# Fitting a nanobody to a Pedobacter histidine phosphotransferase

A surface that mixes oily side chains with hydroxyl groups and charges poses a chemical problem: a binder must cover nonpolar atoms while compensating any polar group that it cuts off from water. The target here, a histidine phosphotransferase from Pedobacter, presented such a surface across a largely helical site.

Target sequence: MQDKHDNHPLDLSYLTEMVGHNPEFLVEVFDTFLKQTPIYLAELDQALSIENWAKVANCAHRIKPTFSYLGRTDVRDFVQTIEDNARNEIEVEDIPVYVEQLKVLVNVIYKQLEVAKREIVSG

Starting nanobody: DVQLVESGGGLVQPGGSLRLSCAASGFPLDDYDLGWFRQAPGKEREFIGAILPVFSLVYYADSEQGRFTISRDNSKNTLYLQMNSLRPEDTAVYYCAKDGIRFGVRPYGDDADYWGQGTLVTVSS

Predicted starting complex, target first:
Amino acid sequence: MQDKHDNHPLDLSYLTEMVGHNPEFLVEVFDTFLKQTPIYLAELDQALSIENWAKVANCAHRIKPTFSYLGRTDVRDFVQTIEDNARNEIEVEDIPVYVEQLKVLVNVIYKQLEVAKREIVSG
Amino acid sequence: DVQLVESGGGLVQPGGSLRLSCAASGFPLDDYDLGWFRQAPGKEREFIGAILPVFSLVYYADSEQGRFTISRDNSKNTLYLQMNSLRPEDTAVYYCAKDGIRFGVRPYGDDADYWGQGTLVTVSS
Repeated sequence: MQDKHDNHPLDLSYLTEMVGHNPEFLVEVFDTFLKQTPIYLAELDQALSIENWAKVANCAHRIKPTFSYLGRTDVRDFVQTIEDNARNEIEVEDIPVYVEQLKVLVNVIYKQLEVAKREIVSG
Repeated sequence: DVQLVESGGGLVQPGGSLRLSCAASGFPLDDYDLGWFRQAPGKEREFIGAILPVFSLVYYADSEQGRFTISRDNSKNTLYLQMNSLRPEDTAVYYCAKDGIRFGVRPYGDDADYWGQGTLVTVSS
């Protein structure tokens, strides 16, 4: 998951299998991701700057399941690596690079979600 | 071992309230989709709603009318269903279940779905 030219599409089948075709709930999931993920990433950056590895791990833990819900298990597994390395304090010197890679991936996902949300609303 | 145990059912008058509990063991609650279902006599099991690990979002069935609230307490590994303004038609056995992808989409949930034994709620004058 280190390829800067990420072109993996979202896969919403997990959400739609769970809740059917409820566009209001899908939009709620998208809006919550768009609102909360930047906050958790900012908290993660803050924890990195003071080398608070337990907090880095907790921040990664909180955002991790969202990627499974969007069909991006590759990103979920990448976040799992960040969580595990931080929690166990293994190869911590690599974590800042991994977090920057995550931010690049997440920025692509933000744009995909904005498009998906507009398509749901406009029908 | 995964185990789900519902409690808090009983006899309540119309307009009353009950809080059901689902004590879970063998897995961390906040890593999985958790749901509430009910089955009235002679009817198929009906989905009420689910709480998701993603941001603790709660999804309620389209038929739900705002009288029920799902929550969880991770420190007690317990899922809750708060039921208000109860009506006789709410009489049913209430079940909690693990794994949301199987809630109401698949005809069975064998290796990923776990169910409690149920708790009976009777709403009657």

All structures and outcomes below were computed predictions, untested by experiment. Each trial mutated the best binder so far, called the template. Numbering runs sequentially along each chain, not by an antibody scheme, and CDR1 to CDR3 are the binder's variable loops.

## CDR2 and its surroundings

Trial 1 put tyrosine in place of Val54, a CDR2 residue resting on target Thr66 and Tyr69. Following this mutation, the modelled complex was about equally stable, and the template was kept. The pose shifted, but the larger ring found the same partners.

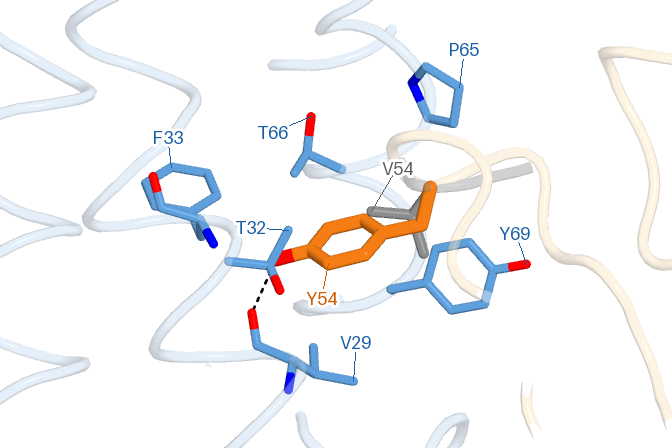
Tyrosine (orange) in place of binder Val54 (gray), with target residues in blue, including Thr66 and Tyr69. Throughout, dashed lines are the polar contacts of just the one model drawn; only those that persist from model to model count as bonds in the text.

Trial 2 put glycine in place of Ile101 in CDR3, which only grazed target Tyr14 and Met18. When it was introduced, predicted binding held steady, and the template stood. Glycine made no lasting contact, and binder Tyr59 left target Asn22. The isoleucine apparently contributed little in this pose.

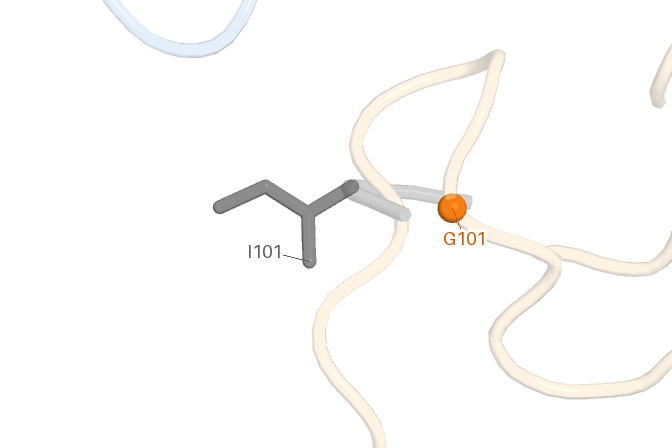
Glycine in place of binder Ile101, with the old binder laid onto the new pose and no target residue near enough to draw.

Trial 3 put glutamine in place of Leu52, which nestled against target Met18, Phe25 and Tyr69. With glutamine present, the binder's hold was predicted to loosen greatly. No reliable pose emerged, but a polar amide probably suited this greasy patch poorly.

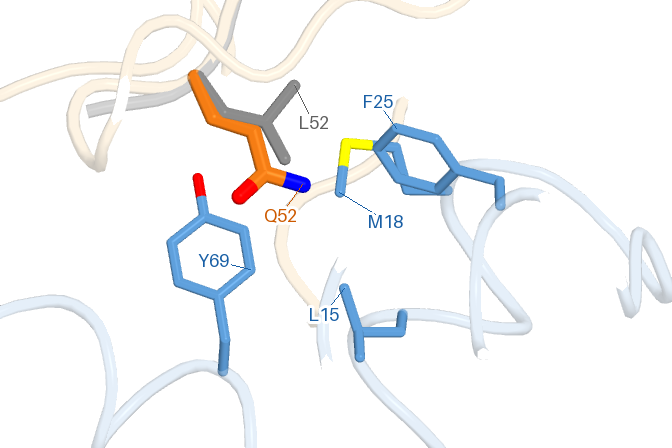
Glutamine in place of binder Leu52, laid onto the earlier pose beside target Leu15, Met18, Phe25 and Tyr69.

Trial 4 combined glutamate in place of Tyr59, valine in place of Ile101 and lysine in place of Arg106. Tyr59 had hydrogen-bonded to the backbone of target Val19 and touched target Val19, Asn22 and Phe25; the others had little or no contact. This binder was expected to bind far less avidly than the template and could not be placed with confidence. Trading an engaged ring for a charge was a plausible cause, though never tested alone.

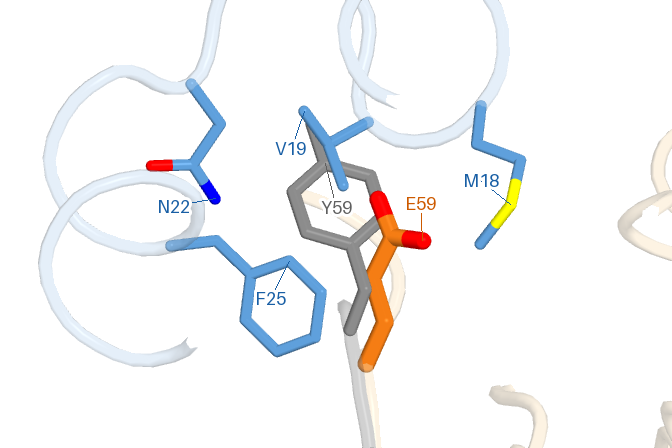
Glutamate in place of binder Tyr59, with target Met18, Val19, Asn22 and Phe25.

Trial 5 put isoleucine in place of Asp31, tyrosine in place of Phe55 and isoleucine in place of that same Tyr59. Asp31, in CDR1, had brushed target His61, while Phe55 covered target Thr32, Phe33, Gln36, Tyr40 and Thr66. The set amounted to a large predicted downgrade. No dependable pose explained it, although losing Tyr59 was again a suspect.

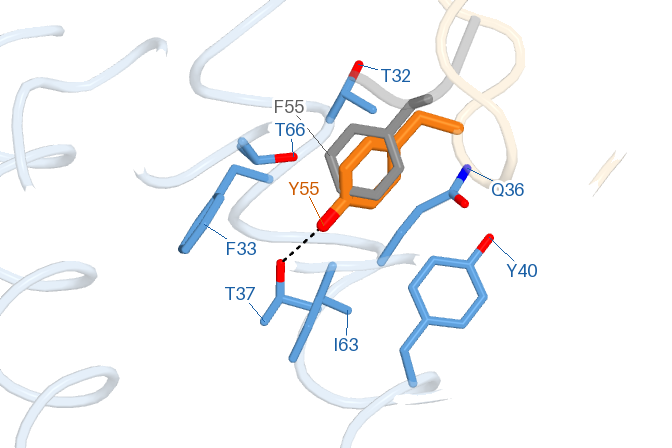
Tyrosine in place of binder Phe55, with target residues including Thr32, Phe33, Gln36 and Tyr40.

Trial 6 put valine in place of Pro53, which lay against target Pro65 and Tyr69. Following this mutation, the modelled complex was more stable, and the variant became the template. Valine kept only the contact with target Pro65, which binder Val54 now also reached. Removing proline's backbone constraint may have let CDR2 settle better.

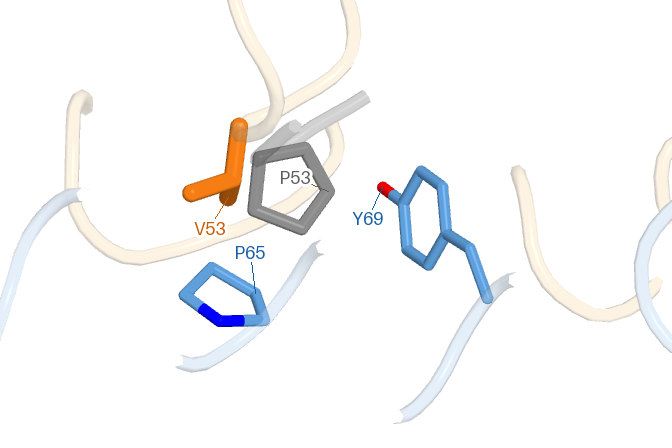
Valine in place of binder Pro53, with target Pro65 and Tyr69.

Trial 7 combined isoleucine in place of Val54, glycine in place of Phe55 and phenylalanine in place of Tyr108. Val54 had touched target Pro65, Thr66 and Tyr69, Phe55 had covered the patch around target Phe33, and Tyr108 had no steady partner. When these entered the template, predicted binding improved greatly, and all three were carried forward.

In a shifted pose, Ile54 spanned target Val29, Thr32, Phe33, Thr66 and Tyr69, while Gly55 and Phe108 made only glancing contact. The binder's Val53 left target Pro65 and formed a backbone hydrogen bond to target Tyr69, and its framework Phe47 reached target Met18. Removing the ring at 55 may have made room for isoleucine, but no mutation could take sole credit.

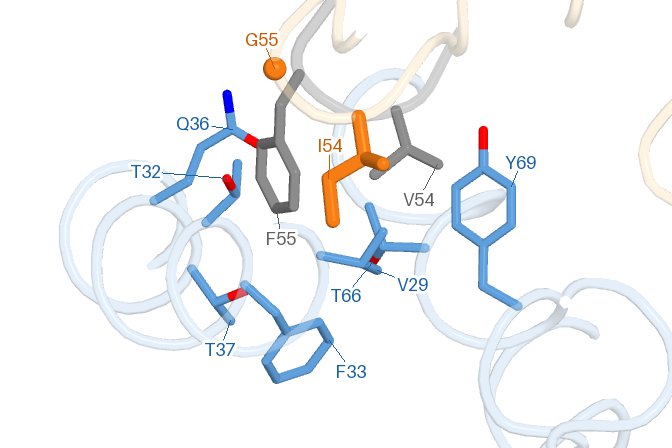
Isoleucine in place of binder Val54 and glycine in place of Phe55, with target residues including Val29, Thr32, Phe33 and Tyr69.

## CDR3 and the surface around target Tyr14

Trial 8 put glutamate in place of Asp33, tyrosine in place of Phe103 and leucine in place of Phe108. Asp33 had hydrogen-bonded to target Tyr14 and Tyr69, Phe103 had rested on target Asp11, Gly71 and Thr73, and Phe108 had skimmed target Met18. With these present, the predicted hold loosened sharply. Glu33 bonded only to target Tyr14, and Tyr103 moved to target His61, Lys64 and Pro65. Either the longer acid or the relocated ring could have disturbed the fit.

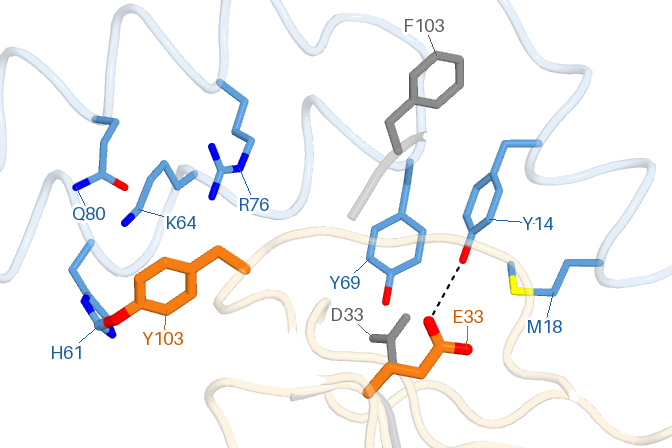
Tyrosine in place of binder Phe103 and glutamate in place of Asp33, with the old binder laid onto the new pose near target Tyr14, His61, Lys64 and Tyr69.

Trial 9 combined threonine in place of Gly55, isoleucine in place of Asp99 and isoleucine in place of Val105. Gly55 had grazed target Thr32 and Gln36, Asp99 had hydrogen-bonded to target Tyr14, and Val105 had no stable contact. The variant was expected to bind far less avidly, and its placement was uncertain. Crowding at 55 or losing the aspartate's bond might have been responsible.

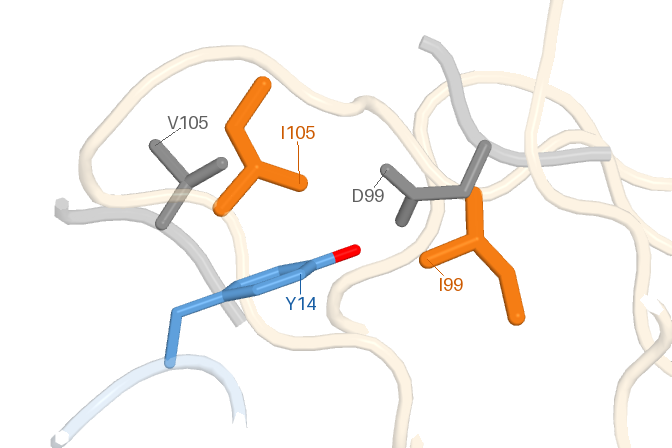
Isoleucines in place of binder Asp99 and Val105, with target Tyr14.

Trial 10 put proline in place of Val53, glycine in place of Ile101 and proline in place of Phe103. Val53 and Phe103 had the contacts described above, while Ile101 now leaned on target Tyr14 and Tyr69 and made a backbone hydrogen bond to target Ser68. This was a large downgrade to predicted binding. Both backbone bonds disappeared, and Pro103 touched only target Thr73. Glycine at 101, harmless earlier, may have become costly once the isoleucine was engaged, although undoing trial 6 could also have mattered.

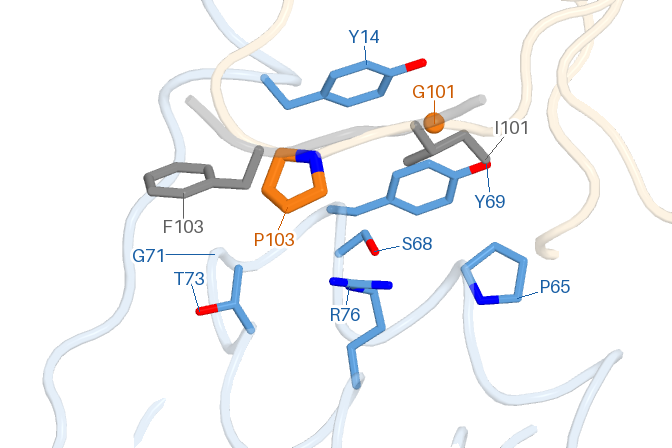
Proline in place of binder Phe103 and glycine in place of Ile101, with target residues including Tyr14, Ser68, Tyr69 and Thr73.

Trial 11 put leucine in place of Phe103, over target Asp11, Gly71 and Thr73. Afterward, the modelled complex was about as stable, and the template stayed. Leucine kept those partners, suggesting that an aromatic ring was unnecessary.

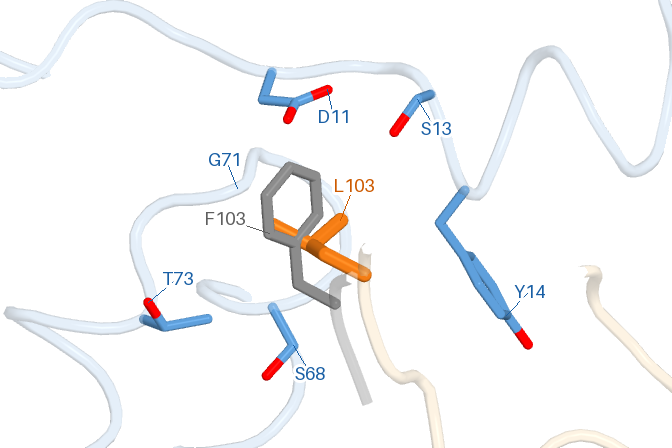
Leucine in place of binder Phe103, with target residues including Asp11, Gly71 and Thr73.

Trial 12 combined threonine in place of Asp33, proline in place of Phe103 and valine in place of Pro107, the last of which had lain against target Tyr14, Glu17 and Met18. When they were introduced, computed binding held steady, leaving the template unchanged. Thr33 preserved aspartate's hydrogen bonds to target Tyr14 and Tyr69, Pro103 retained target Gly71 and Thr73, and Val107 gained a backbone bond to target Glu17. Each replacement seemed to do enough of its predecessor's job.

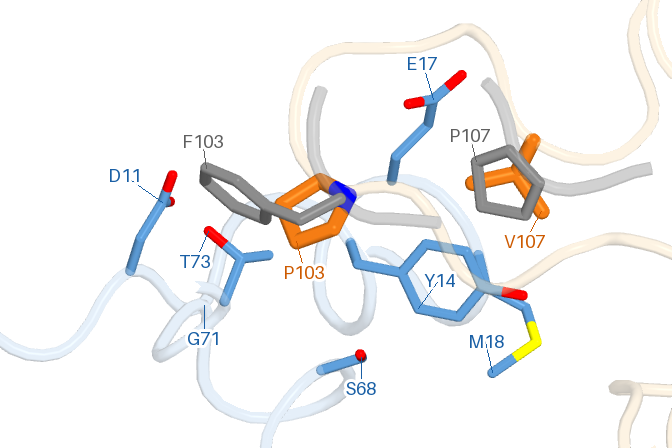
Proline in place of binder Phe103 and valine in place of Pro107, with target residues including Tyr14, Glu17, Gly71 and Thr73.

## The loops facing target Gln36, Tyr14 and Tyr69

Trial 13 put arginine in place of Gly55, glycine in place of Arg102 and isoleucine in place of Val105. Gly55 had skimmed target Thr32 and Gln36, Arg102 had brushed target Tyr14, and Val105 lacked a regular partner. With these present, the hold was predicted to loosen greatly. No trustworthy pose showed why, though arginine may have been too bulky at 55.

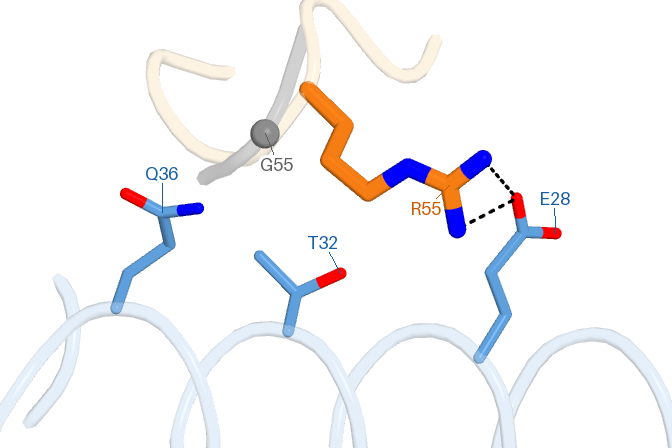
Arginine in place of binder Gly55, with target Glu28, Thr32 and Gln36.

Trial 14 returned to the contacts altered in trial 12, with valine in place of Asp33, glycine in place of Phe103 and isoleucine in place of Pro107. This binder was expected to bind far less avidly than the template. Val33 touched target Tyr14 and Tyr69 without side-chain hydrogen bonds, and Gly103 and Ile107 lost steady contact. Both polar and packing losses probably contributed.

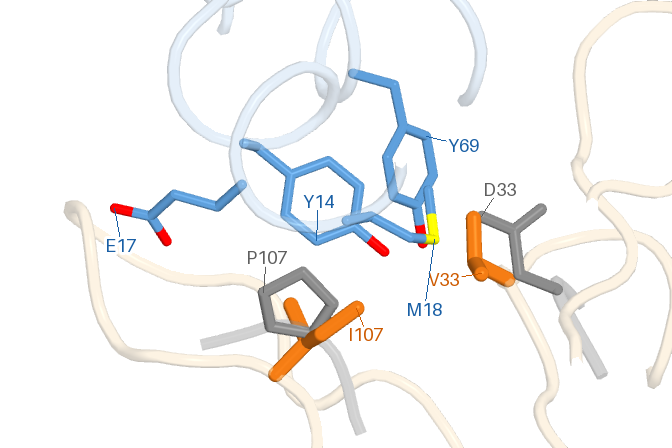
Valine in place of binder Asp33 and isoleucine in place of Pro107, with target Tyr14, Glu17, Met18 and Tyr69.

Trial 15 put glutamate in place of Ile101, glycine in place of Phe103 and isoleucine in place of Pro107, along the CDR3 stretch covering target Tyr14 and Thr73. The combination was a large predicted downgrade. Glu101 made only a backbone hydrogen bond to target Arg76, and the other two disengaged. Since binder Asp33 remained, CDR3 packing appeared to matter in its own right.

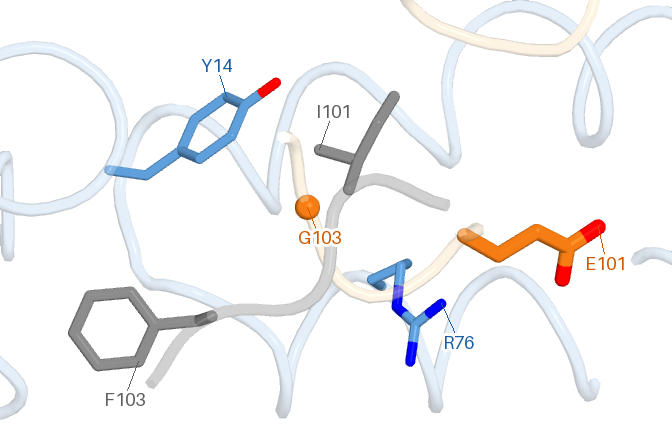
Glycine in place of binder Phe103 and glutamate in place of Ile101, with the old binder laid onto the new pose beside target Tyr14 and Arg76.

Trial 16 put tyrosine in place of Gly55, which scarcely reached target Thr32 and Gln36. Following this mutation, the modelled complex was far less stable. The ring packed broadly and hydrogen-bonded to target Thr37, but binder Asp33, Phe47 and Ile54 lost packing against target Tyr69, Met18 and Val29, respectively. Bulk here probably bought local contacts at the expense of the wider fit.

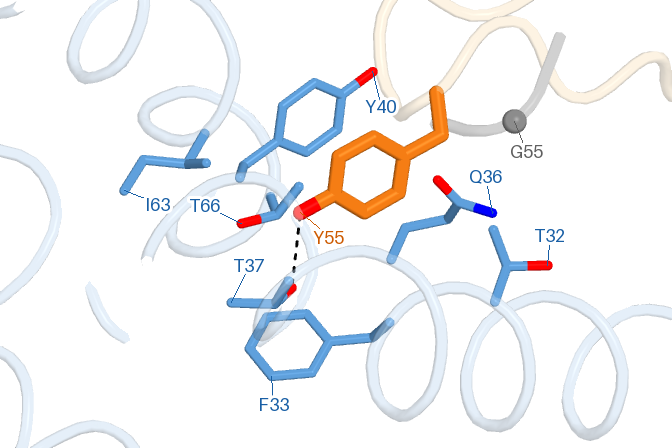
Tyrosine in place of binder Gly55, with target residues including Thr32, Gln36, Thr37 and Tyr40.

Trial 17 put valine in place of Asp33, the hydrogen-bonding partner of target Tyr14 and Tyr69. When it was introduced alone, predicted binding declined steeply. Valine retained packing and made a backbone bond with target Tyr69 but lost target Tyr14, and binder Ile101 lost its bond to target Ser68. Similarly shaped threonine had been tolerated in trial 12, so the missing polar group was the likely cause.

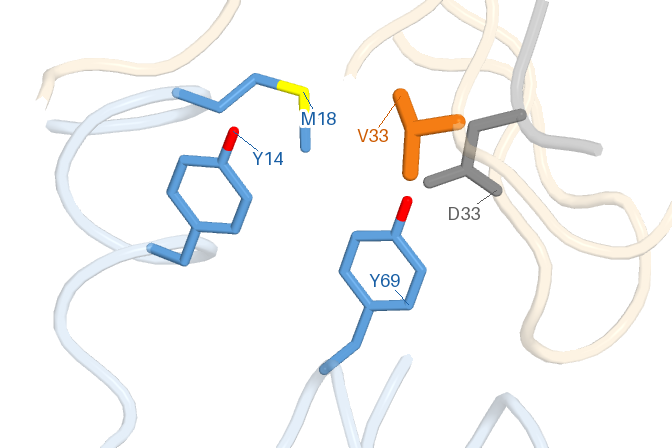
Valine in place of binder Asp33, with target Tyr14, Met18 and Tyr69.

## The whole interface

The best design came from trial 7 and carried Val53, Ile54, Gly55 and Phe108. It was predicted to bind far better than the starting nanobody, with a confidently modelled interface.

Final sequence: DVQLVESGGGLVQPGGSLRLSCAASGFPLDDYDLGWFRQAPGKEREFIGAILVIGSLVYYADSEQGRFTISRDNSKNTLYLQMNSLRPEDTAVYYCAKDGIRFGVRPFGDDADYWGQGTLVTVSS

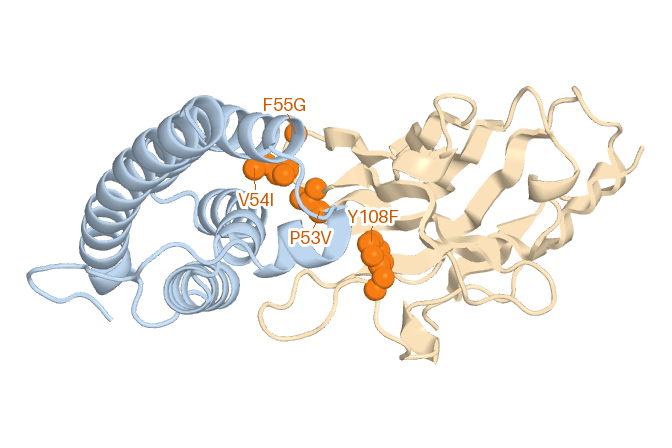
The final complex, with the target pale blue, the binder pale orange and side chains that differ from the start as orange spheres.

The predictions favored a nonpolar CDR2 core, with Leu52 against target Met18, Phe25 and Tyr69, and Ile54 and Leu57 along the helix bearing target Val29. Valine was preferred to proline at 53, glycine suited 55 beside Ile54, and Tyr59 bonded to the backbone of target Val19.

They also favored a short polar side chain at binder position 33, able to bond to both target Tyr14 and Tyr69. In CDR3, Asp99, Ile101 and Pro107 gathered around target Tyr14, while position 103 accepted phenylalanine or leucine.

The clearest things to avoid were glutamine at 52, valine at 33 and tyrosine at 55 beside Ile54. Replacing Tyr59 or Asp99, or stripping away CDR3 packing, also looked unfavorable, though that evidence came only from combined mutations.